The target is an HPt domain-containing protein from Pseudomonadota.

Target sequence: MGDEKHLSIIRTSYLRDLQIQFQKEVTELIDIYLHDAKRKIANLHKALLDANYANYIGAVRELRLRSVDVGAIQFSYRCLQLEIAVQEMRLEFIKELTSLLESEFVAVQLALEHLKASKSQKGSYLIKEYS

Starting nanobody, numbered sequentially along the chain: QVQLVESGGGLVRTGGSLRLSCAASGSNSGFFVFKWYRQAPGLQREWIATIFSDNLPFYASSVEGRFTGSRENEETVYLYLNNLEPEDTAVYYCEVLDILADKNYWGQGTQVTVSS

Computed backbone of the complex, before any changes:
Amino acid sequence: MGDEKHLSIIRTSYLRDLQIQFQKEVTELIDIYLHDAKRKIANLHKALLDANYANYIGAVRELRLRSVDVGAIQFSYRCLQLEIAVQEMRLEFIKELTSLLESEFVAVQLALEHLKASKSQKGSYLIKEYS
Amino acid sequence: QVQLVESGGGLVRTGGSLRLSCAASGSNSGFFVFKWYRQAPGLQREWIATIFSDNLPFYASSVEGRFTGSRENEETVYLYLNNLEPEDTAVYYCEVLDILADKNYWGQGTQVTVSS
């Protein structure tokens, strides 16, 4: 892609590194991440309803770290923004930013599921080398 | 290793304005969050603004409405200080958070002095 930067939804080199570190199939690592991330997102909603911002920041921090592990770098930036919003007491933005995080997670999930489905296909990883 | 350079401080009269800048170099990630702090003599460092890559800056209540942060590009931010008062006299610091390295870096600070 010429001069335009294309940030991939998933930087797949991170998954390769994770596979080496834990000695697991990439599809298993994706499933573990998605299961855990969905639970953490549900926990964010519960924490927001309960005004439990200590639990909110803990869950979003963990989501950020696990998202870096699987190469979801843009999504992890959104998580950091929410983490900072709580730290800096900008609580008026959290509801809107949580909604943005949810919509961005849909894209992450679709990208990871595509990678699982395309494991036997060559060329599915071409975009990661420009990340 | 990220290096930060703050500039734009100086001496100004009450009611005056200044523009501070913070430029980060030494990283090619573009995933920076910039924060501004200030420290008046004898006081603890006070957070005043956070500037993200999108247009959702956060401000401390003490400066909201008077200070405006903006992002020039992925590596440079400005802080516009308006309607300055003697209580704004402080060393102003920039911090950058590099998400890919999971590290933060601090600048050396730039002095702002507001005379009555």
């Amino acid at each position: 892609m010429g001069d335009e930067k294309h940030l991939s939804i998933i930087r797949t080199s991170y998954l390769r590194d994770l596979q080496i570190q834990f000695q697991k199939e990439v599809t298993e690592l994706i499933d573990i991440y998605l299961h855990d991330a969905k639970r953490k997102i549900a926990n964010l909603h519960k924490a927001l309803l309960d005004a439990n911002y200590a639990n909110y920041i803990g869950a979003v921090r963990e989501l950020r770290l696990r998202s870096v592990d699987v190469g979801a770098i843009q999504f992890s930036y959104r998580c950091l923004q929410l983490e900072i919003a709580v730290q800096e007491m900008r609580l008026e933005f959290i509801k809107e930013l949580t909604s943005l995080l949810e919509s961005e997670f849909v894209a992450v999930q679709l990208a990871l599921e595509h990678l699982k489905a395309s494991k036997s296909q060559k060329g599915s990883y071409l975009i990661k080398e420009y990340s | 290793q990220v290096q930060l350079v703050e500039s734009g401080g100086g001496l100004v009269r009450t009611g005056g304005s200044l523009r501070l800048s913070c430029a980060a170099s030494g990283s090619n990630s573009g995933f920076f969050v910039f924060k501004w702090y200030r420290q008046a003599p004898g006081l603890q460092r006070e957070w005043i603004a956070t500037i993200f890559s999108d247009n959702l800056p956060f401000y401390a209540s003490s400066v909201e409405g008077r200070f405006t942060g903006s992002r020039e590009n992925e590596e440079t931010v400005y802080l516009y200080l308006n309607n300055l008062e003697p209580e704004d006299t402080a060393v102003y610091y920039c911090e950058v958070l590099d998400i890919l390295a999971d590290k933060n870096y601090w600048g050396q600070g730039t002095q702002v002095t507001v005379s009555s």

Every structure here is a computed model, so read each effect on binding as a prediction, not a measurement.

## Design 1: F31I and F32H

Both mutations fall in the binder's CDR1 loop. F31 rests against target I73, Q74 and Y77, while F32 has a backbone hydrogen bond with Y77.

Carrying F31I and F32H, the nanobody is predicted to be a far weaker binder than the starting design, which remains the baseline. The model cannot place it reliably on the target, so there are no new contacts to inspect. Isoleucine may be a poor substitute for the broad F31 ring, but either mutation could be responsible.

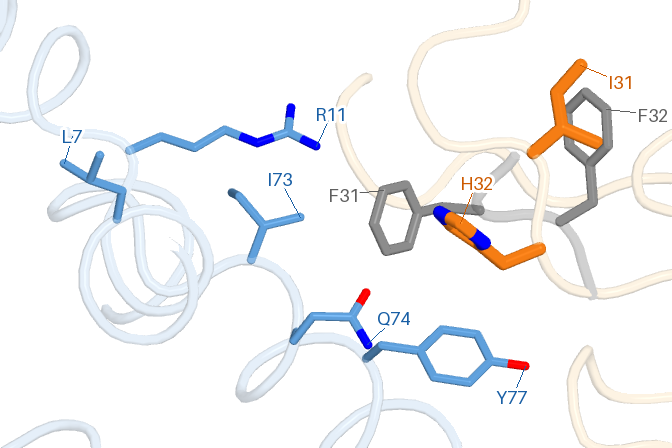
F31I and F32H near target I73, Q74 and Y77, with old side chains in gray, new ones in orange and target residues in blue. In every panel, a dashed line is a polar contact in that particular model; the text follows the consensus of the predictions, so the two can differ.

## Design 2: F58M and L97I

Binder F58, in CDR2, lies against target I84, A85, R90 and F93. Binder L97, in CDR3, only grazes target I84.

If you make F58M and L97I, predicted binding drops sharply, and the baseline stands. No dependable binding arrangement emerges. Flexible methionine may fill the patch less well than a rigid ring, although a contribution from L97I cannot be excluded.

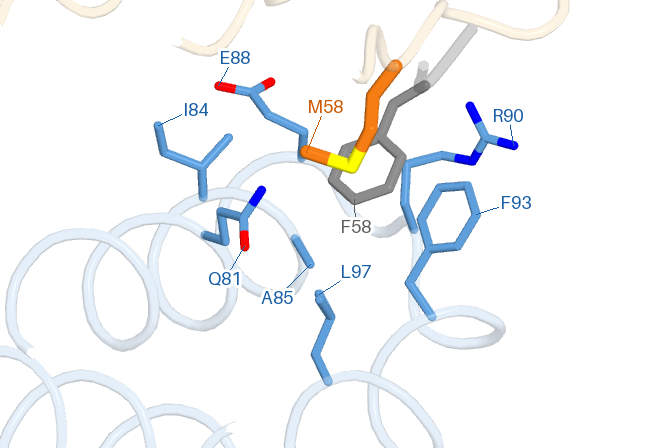
F58M beside target I84, A85, R90 and F93.

## Design 3: I99N

I99, in the binder's CDR3, contacts target S76, Y77 and L80.

With I99N engineered in, the target is expected to find the nanobody a tighter partner, and this becomes the baseline. N99 still touches Y77 and L80 and adds a hydrogen bond to S76. Its amide probably helps by giving the serine a polar partner, which isoleucine's hydrocarbon side chain cannot do.

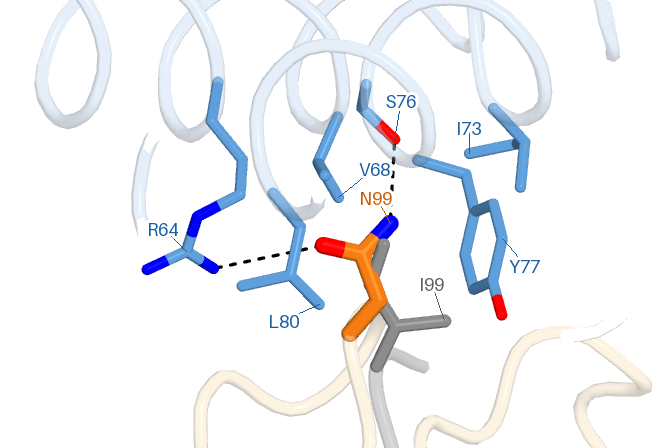
I99N beside target S76, Y77 and L80.

## Design 4: G30E and L100I

Binder G30, in CDR1, has no lasting contact with the target. L100, in CDR3, leans on target I73.

Carrying G30E and L100I, the nanobody is predicted to be a much stronger binder, and both mutations join the baseline. E30 forms a salt bridge with target R11, while I100 keeps the I73 contact. The new charge pair may help, or the differently branched isoleucine may fit better. Because they arrive together, neither can take the credit.

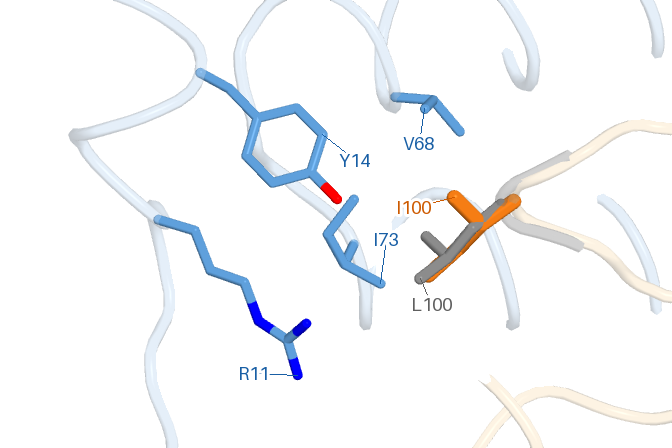
L100I with target Y14, V68 and I73.

## Design 5: D54T

D54, in the binder's CDR2, forms a salt bridge with target R78 and a hydrogen bond with Q81.

If you make D54T, modelled binding falls steeply, so the baseline keeps D54. The variant has no trustworthy position on the target. Threonine removes the charge, but that need not be the cause: it also branches next to the backbone, which may distort a loop that accommodates aspartate easily.

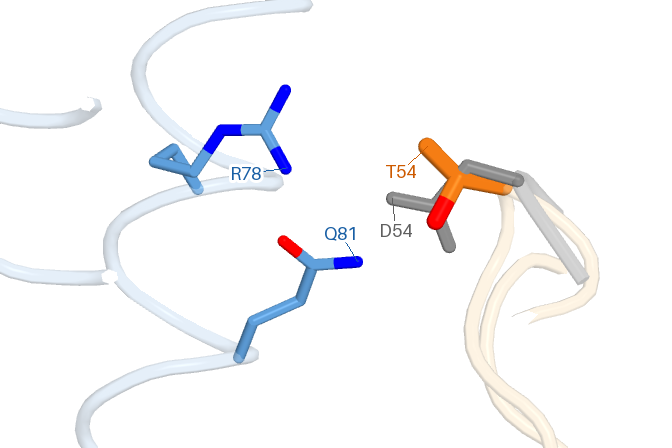
D54T laid onto the earlier design's pose, with target R78 and Q81.

## Design 6: V33I and F52Q

Binder V33, in CDR1, touches target Y77, L80 and I84. F52, in CDR2, covers an overlapping patch of Y77, Q81 and I84.

With V33I and F52Q built in, the target is predicted to find the nanobody a far looser partner, and neither is kept. I33 retains valine's contacts. Q52 hydrogen-bonds to Q81 but no longer lies against Y77 or I84. Binder F32 and S53 also lose contacts with Y77, and K35 with I84, although N99 gains a backbone hydrogen bond with target R64. New polar bonds apparently do not repay the lost packing, though the bulkier I33 may share the blame.

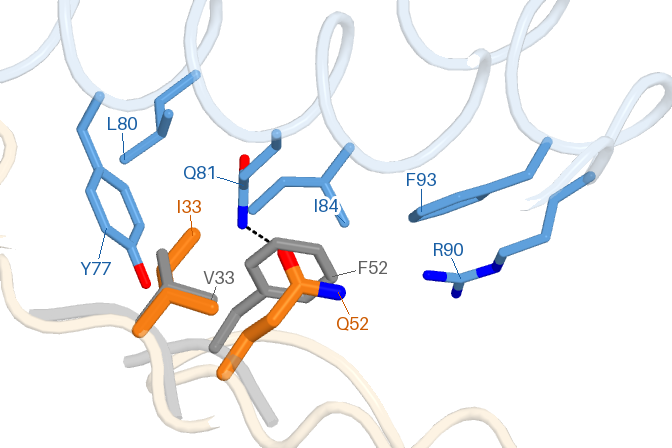
V33I and F52Q with target Y77, L80, Q81 and I84.

## Design 7: P57I and N104S

Neither binder P57, in CDR2, nor N104, in CDR3, touches the target consistently.

Carrying P57I and N104S, the nanobody is expected to be a stronger binder, and it becomes the baseline. I57 just brushes target F93, S104 makes no stable contact, and binder L97 now settles against target L80. These small changes do not clearly explain the gain. Replacing proline might let CDR2 relax, but the two mutations are not separated.

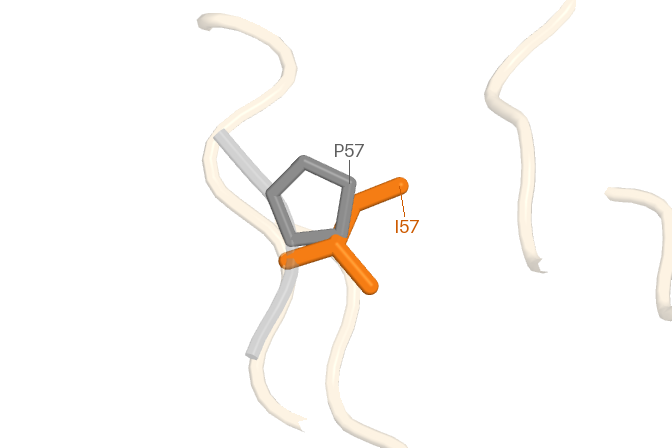
P57I, with no target residue close enough to be drawn.

## Design 8: F52W and D102R

Binder F52 sits on target Y77, Q81 and I84. In this baseline D102, in CDR3, forms salt bridges with target R61 and R64 and touches L65.

If you make F52W and D102R, computed binding goes down a long way, and the baseline is unchanged. The model finds no convincing complex. Both mutations are plausible causes: tryptophan may be too large for the site, and arginine brings a positive charge toward target arginines that should repel it.

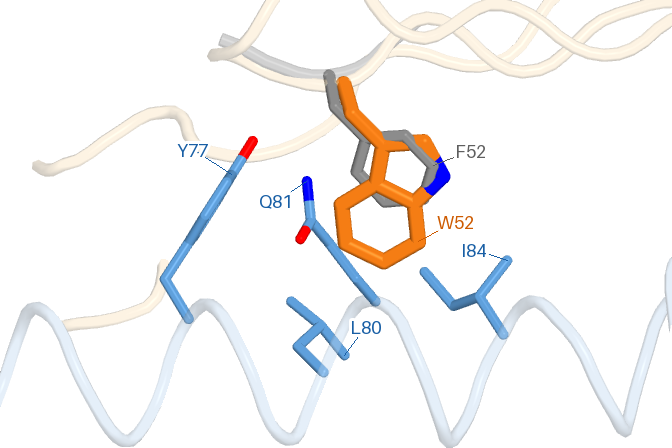
F52W laid onto the earlier design's pose, with target Y77, L80, Q81 and I84.

## Design 9: F52L and S53N

Binder F52 contacts target Y77, Q81 and I84. Its CDR2 neighbour S53 nestles against Y77, with both backbone and side-chain hydrogen bonds.

With F52L and S53N engineered in, the target is expected to find the nanobody a looser partner, so both are dropped. L52 still touches Q81 and I84 and has a backbone hydrogen bond with Y77, but N53 only skims Q81. Binder D54 loses its bonds to target R78 and Q81, and W47 its hydrogen bond to E88. Binder E30, T50 and R71 gain contacts with target R11, E88 and Y77, respectively. Such scattered changes suggest that the interface shifts into a poorer fit.

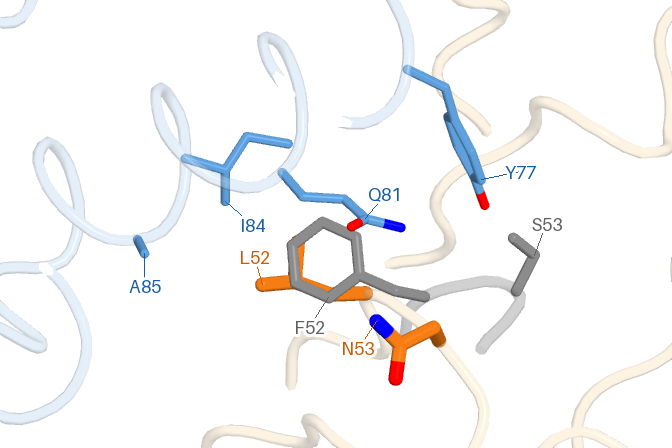
F52L and S53N with target Y77, Q81 and I84.

## Design 10: Y59E and D102N

Binder Y59, in CDR2, has a backbone hydrogen bond with target R90. D102 pairs with target R61 and R64 and rests on L65.

Carrying Y59E and D102N, the nanobody is predicted to bind about as well as the baseline, which stays in place. E59 preserves the backbone bond. N102 trades the salt bridges for a hydrogen bond to R64 and still touches L65. A negative charge at 102 therefore seems dispensable, unless Y59E offsets its loss.

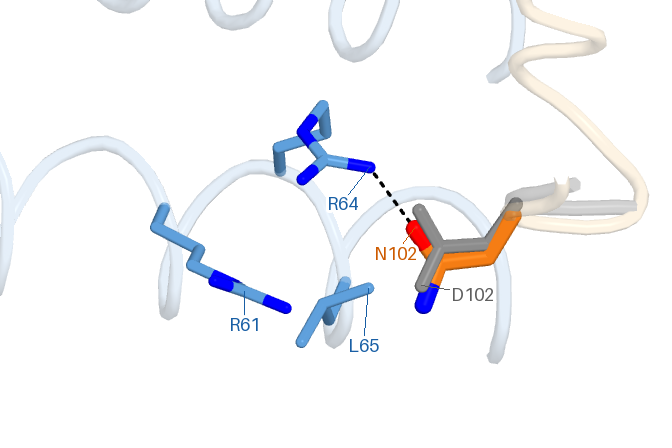
D102N with target R61, R64 and L65.

## Design 11: F58N and N99T

Binder F58 covers target I84, A85, R90 and F93. N99 hydrogen-bonds to target S76 and touches Y77 and L80.

If you make F58N and N99T, predicted binding falls greatly, and neither is carried forward. N58 hydrogen-bonds to target E88 but keeps only R90 of the ring's partners. T99 stays against Y77 and L80 without the S76 bond. Binder F32, V33 and L56 also lose contacts with target Y77, L80 and F93, respectively. Uncovering the hydrophobic patch and giving up the S76 bond may both contribute.

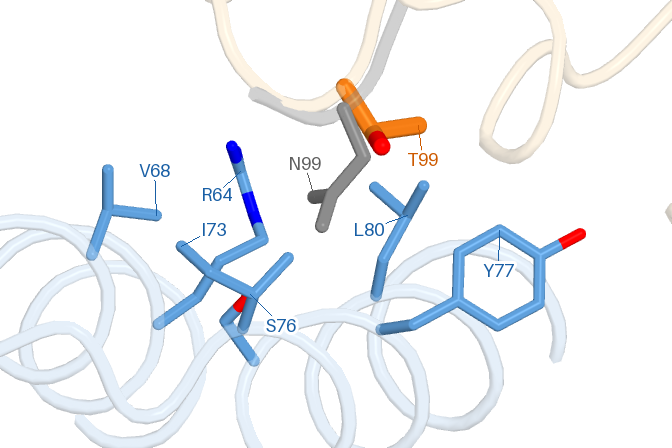
N99T with target S76, Y77 and L80.

## Design 12: Y59W

Binder Y59 meets the target only through its backbone hydrogen bond with R90.

With Y59W built in, the target is predicted to find the nanobody an essentially unchanged partner, and the baseline keeps tyrosine. W59 makes the same bond, as E59 does in design 10. The side chain probably matters little because the backbone supplies the contact.

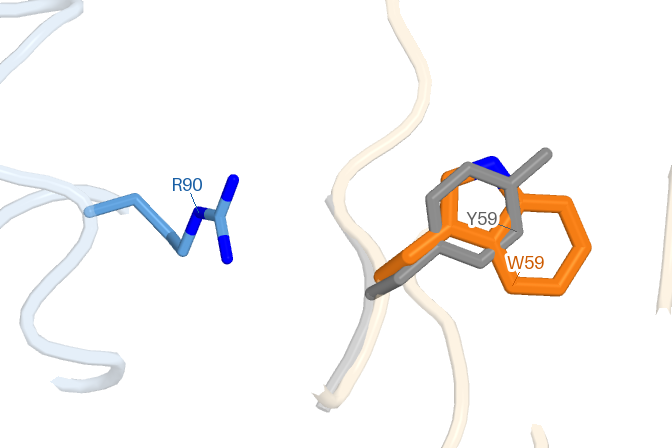
Y59W with target R90.

## Design 13: V33T and F52Y

Binder V33 and F52 share target Y77 and I84, with V33 also reaching L80 and F52 reaching Q81.

Carrying V33T and F52Y, the nanobody is expected to be a far weaker binder, so the baseline holds. Its placement on the target is too uncertain to reveal contacts. Each mutation roughly preserves shape but introduces a hydroxyl, and burying either without a hydrogen-bond partner could be costly on this largely nonpolar surface.

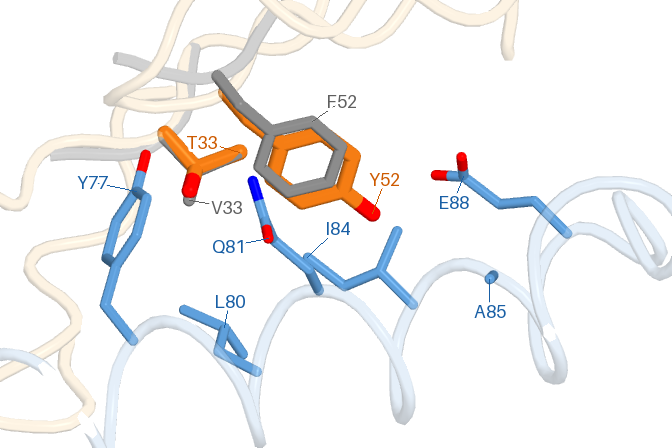
F52Y and V33T laid onto the earlier design's pose, with target Y77, L80, Q81 and I84.

## Design 14: F32D and F58S

Binder F32 has a backbone hydrogen bond with target Y77, and F58 lies across target I84, A85, R90 and F93.

If you make F32D and F58S, modelled binding drops heavily, and both are discarded. D32 keeps the backbone bond and also presses against Y77, but neighbouring F31 loses its hold on target I73, Q74 and Y77. S58 hydrogen-bonds to target E88 and retains none of the ring's packing. The likely cost is lost aromatic contact in both CDR1 and CDR2.

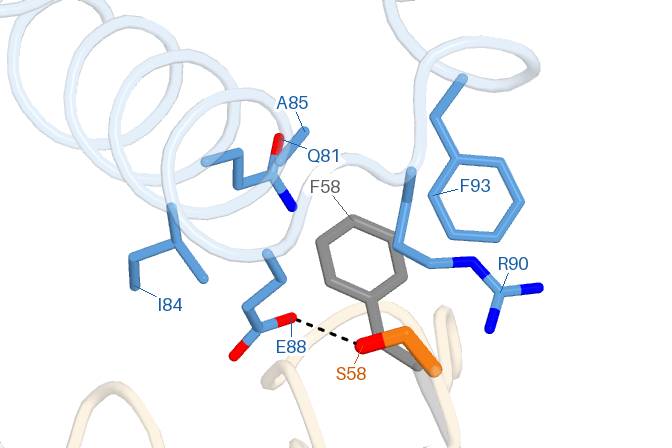
F58S with target I84, A85, E88, R90 and F93.

## Design 15: F31Y and D54G

Binder F31 rests on target I73, Q74 and Y77, while D54 bonds with target R78 and Q81.

With F31Y and D54G engineered in, the target is expected to hold the nanobody about as tightly as before, and the baseline stays. Y31 keeps the ring's contacts. G54 makes no lasting contact, while binder L56 now touches Q81. Unless F31Y compensates, the D54 bonds appear expendable. This suggests that D54T suffers more from threonine's shape than from the missing charge.

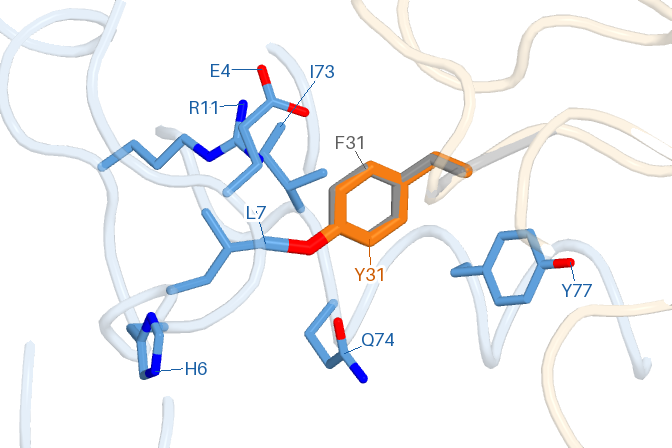
F31Y with target I73, Q74 and Y77.

## What the predictions favor

The best predicted binder is design 7, which carries G30E, P57I, I99N, L100I and N104S. It is computed to bind far better than the start, with a confidently modelled interface.

Final sequence: QVQLVESGGGLVRTGGSLRLSCAASGSNSEFFVFKWYRQAPGLQREWIATIFSDNLIFYASSVEGRFTGSRENEETVYLYLNNLEPEDTAVYYCEVLDNIADKSYWGQGTQVTVSS

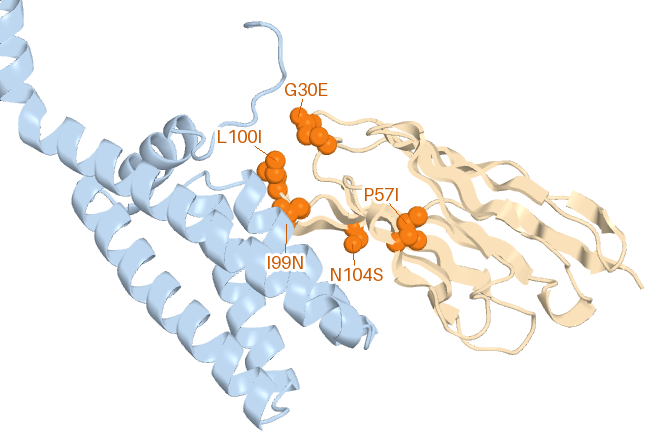
The whole final complex, with the target in pale blue, the binder in pale orange and side chains that differ from the start as orange spheres.

The predictions favor nonpolar cover for the target's helical surface around Y77, L80 and I84, extending to F93. Binder V33, F52 and F58 supply it, and every design that changes one of them fares worse, although always alongside a second mutation. Near target I73, the models suggest an aromatic ring at binder position 31 and an aliphatic side chain at 100.

Around this core, they favor well-placed polar groups. Asparagine at 99, bonding to target S76, is the only gain traced to a single mutation. Binder S53 bonds to target Y77, and binder K35, W47 and T50 engage target E88, though those three are never varied. Salt bridges look less decisive: those of D54 and D102 can be lost in paired mutations with little predicted change, and the one from E30 does not persist in the final model. Position 59 accepts very different side chains.

The changes to avoid, on these predictions, are polar or bulkier replacements at binder positions 33 and 52, loss of the ring at 58, threonine at 54 and, probably, a positive charge at 102 facing target R61 and R64.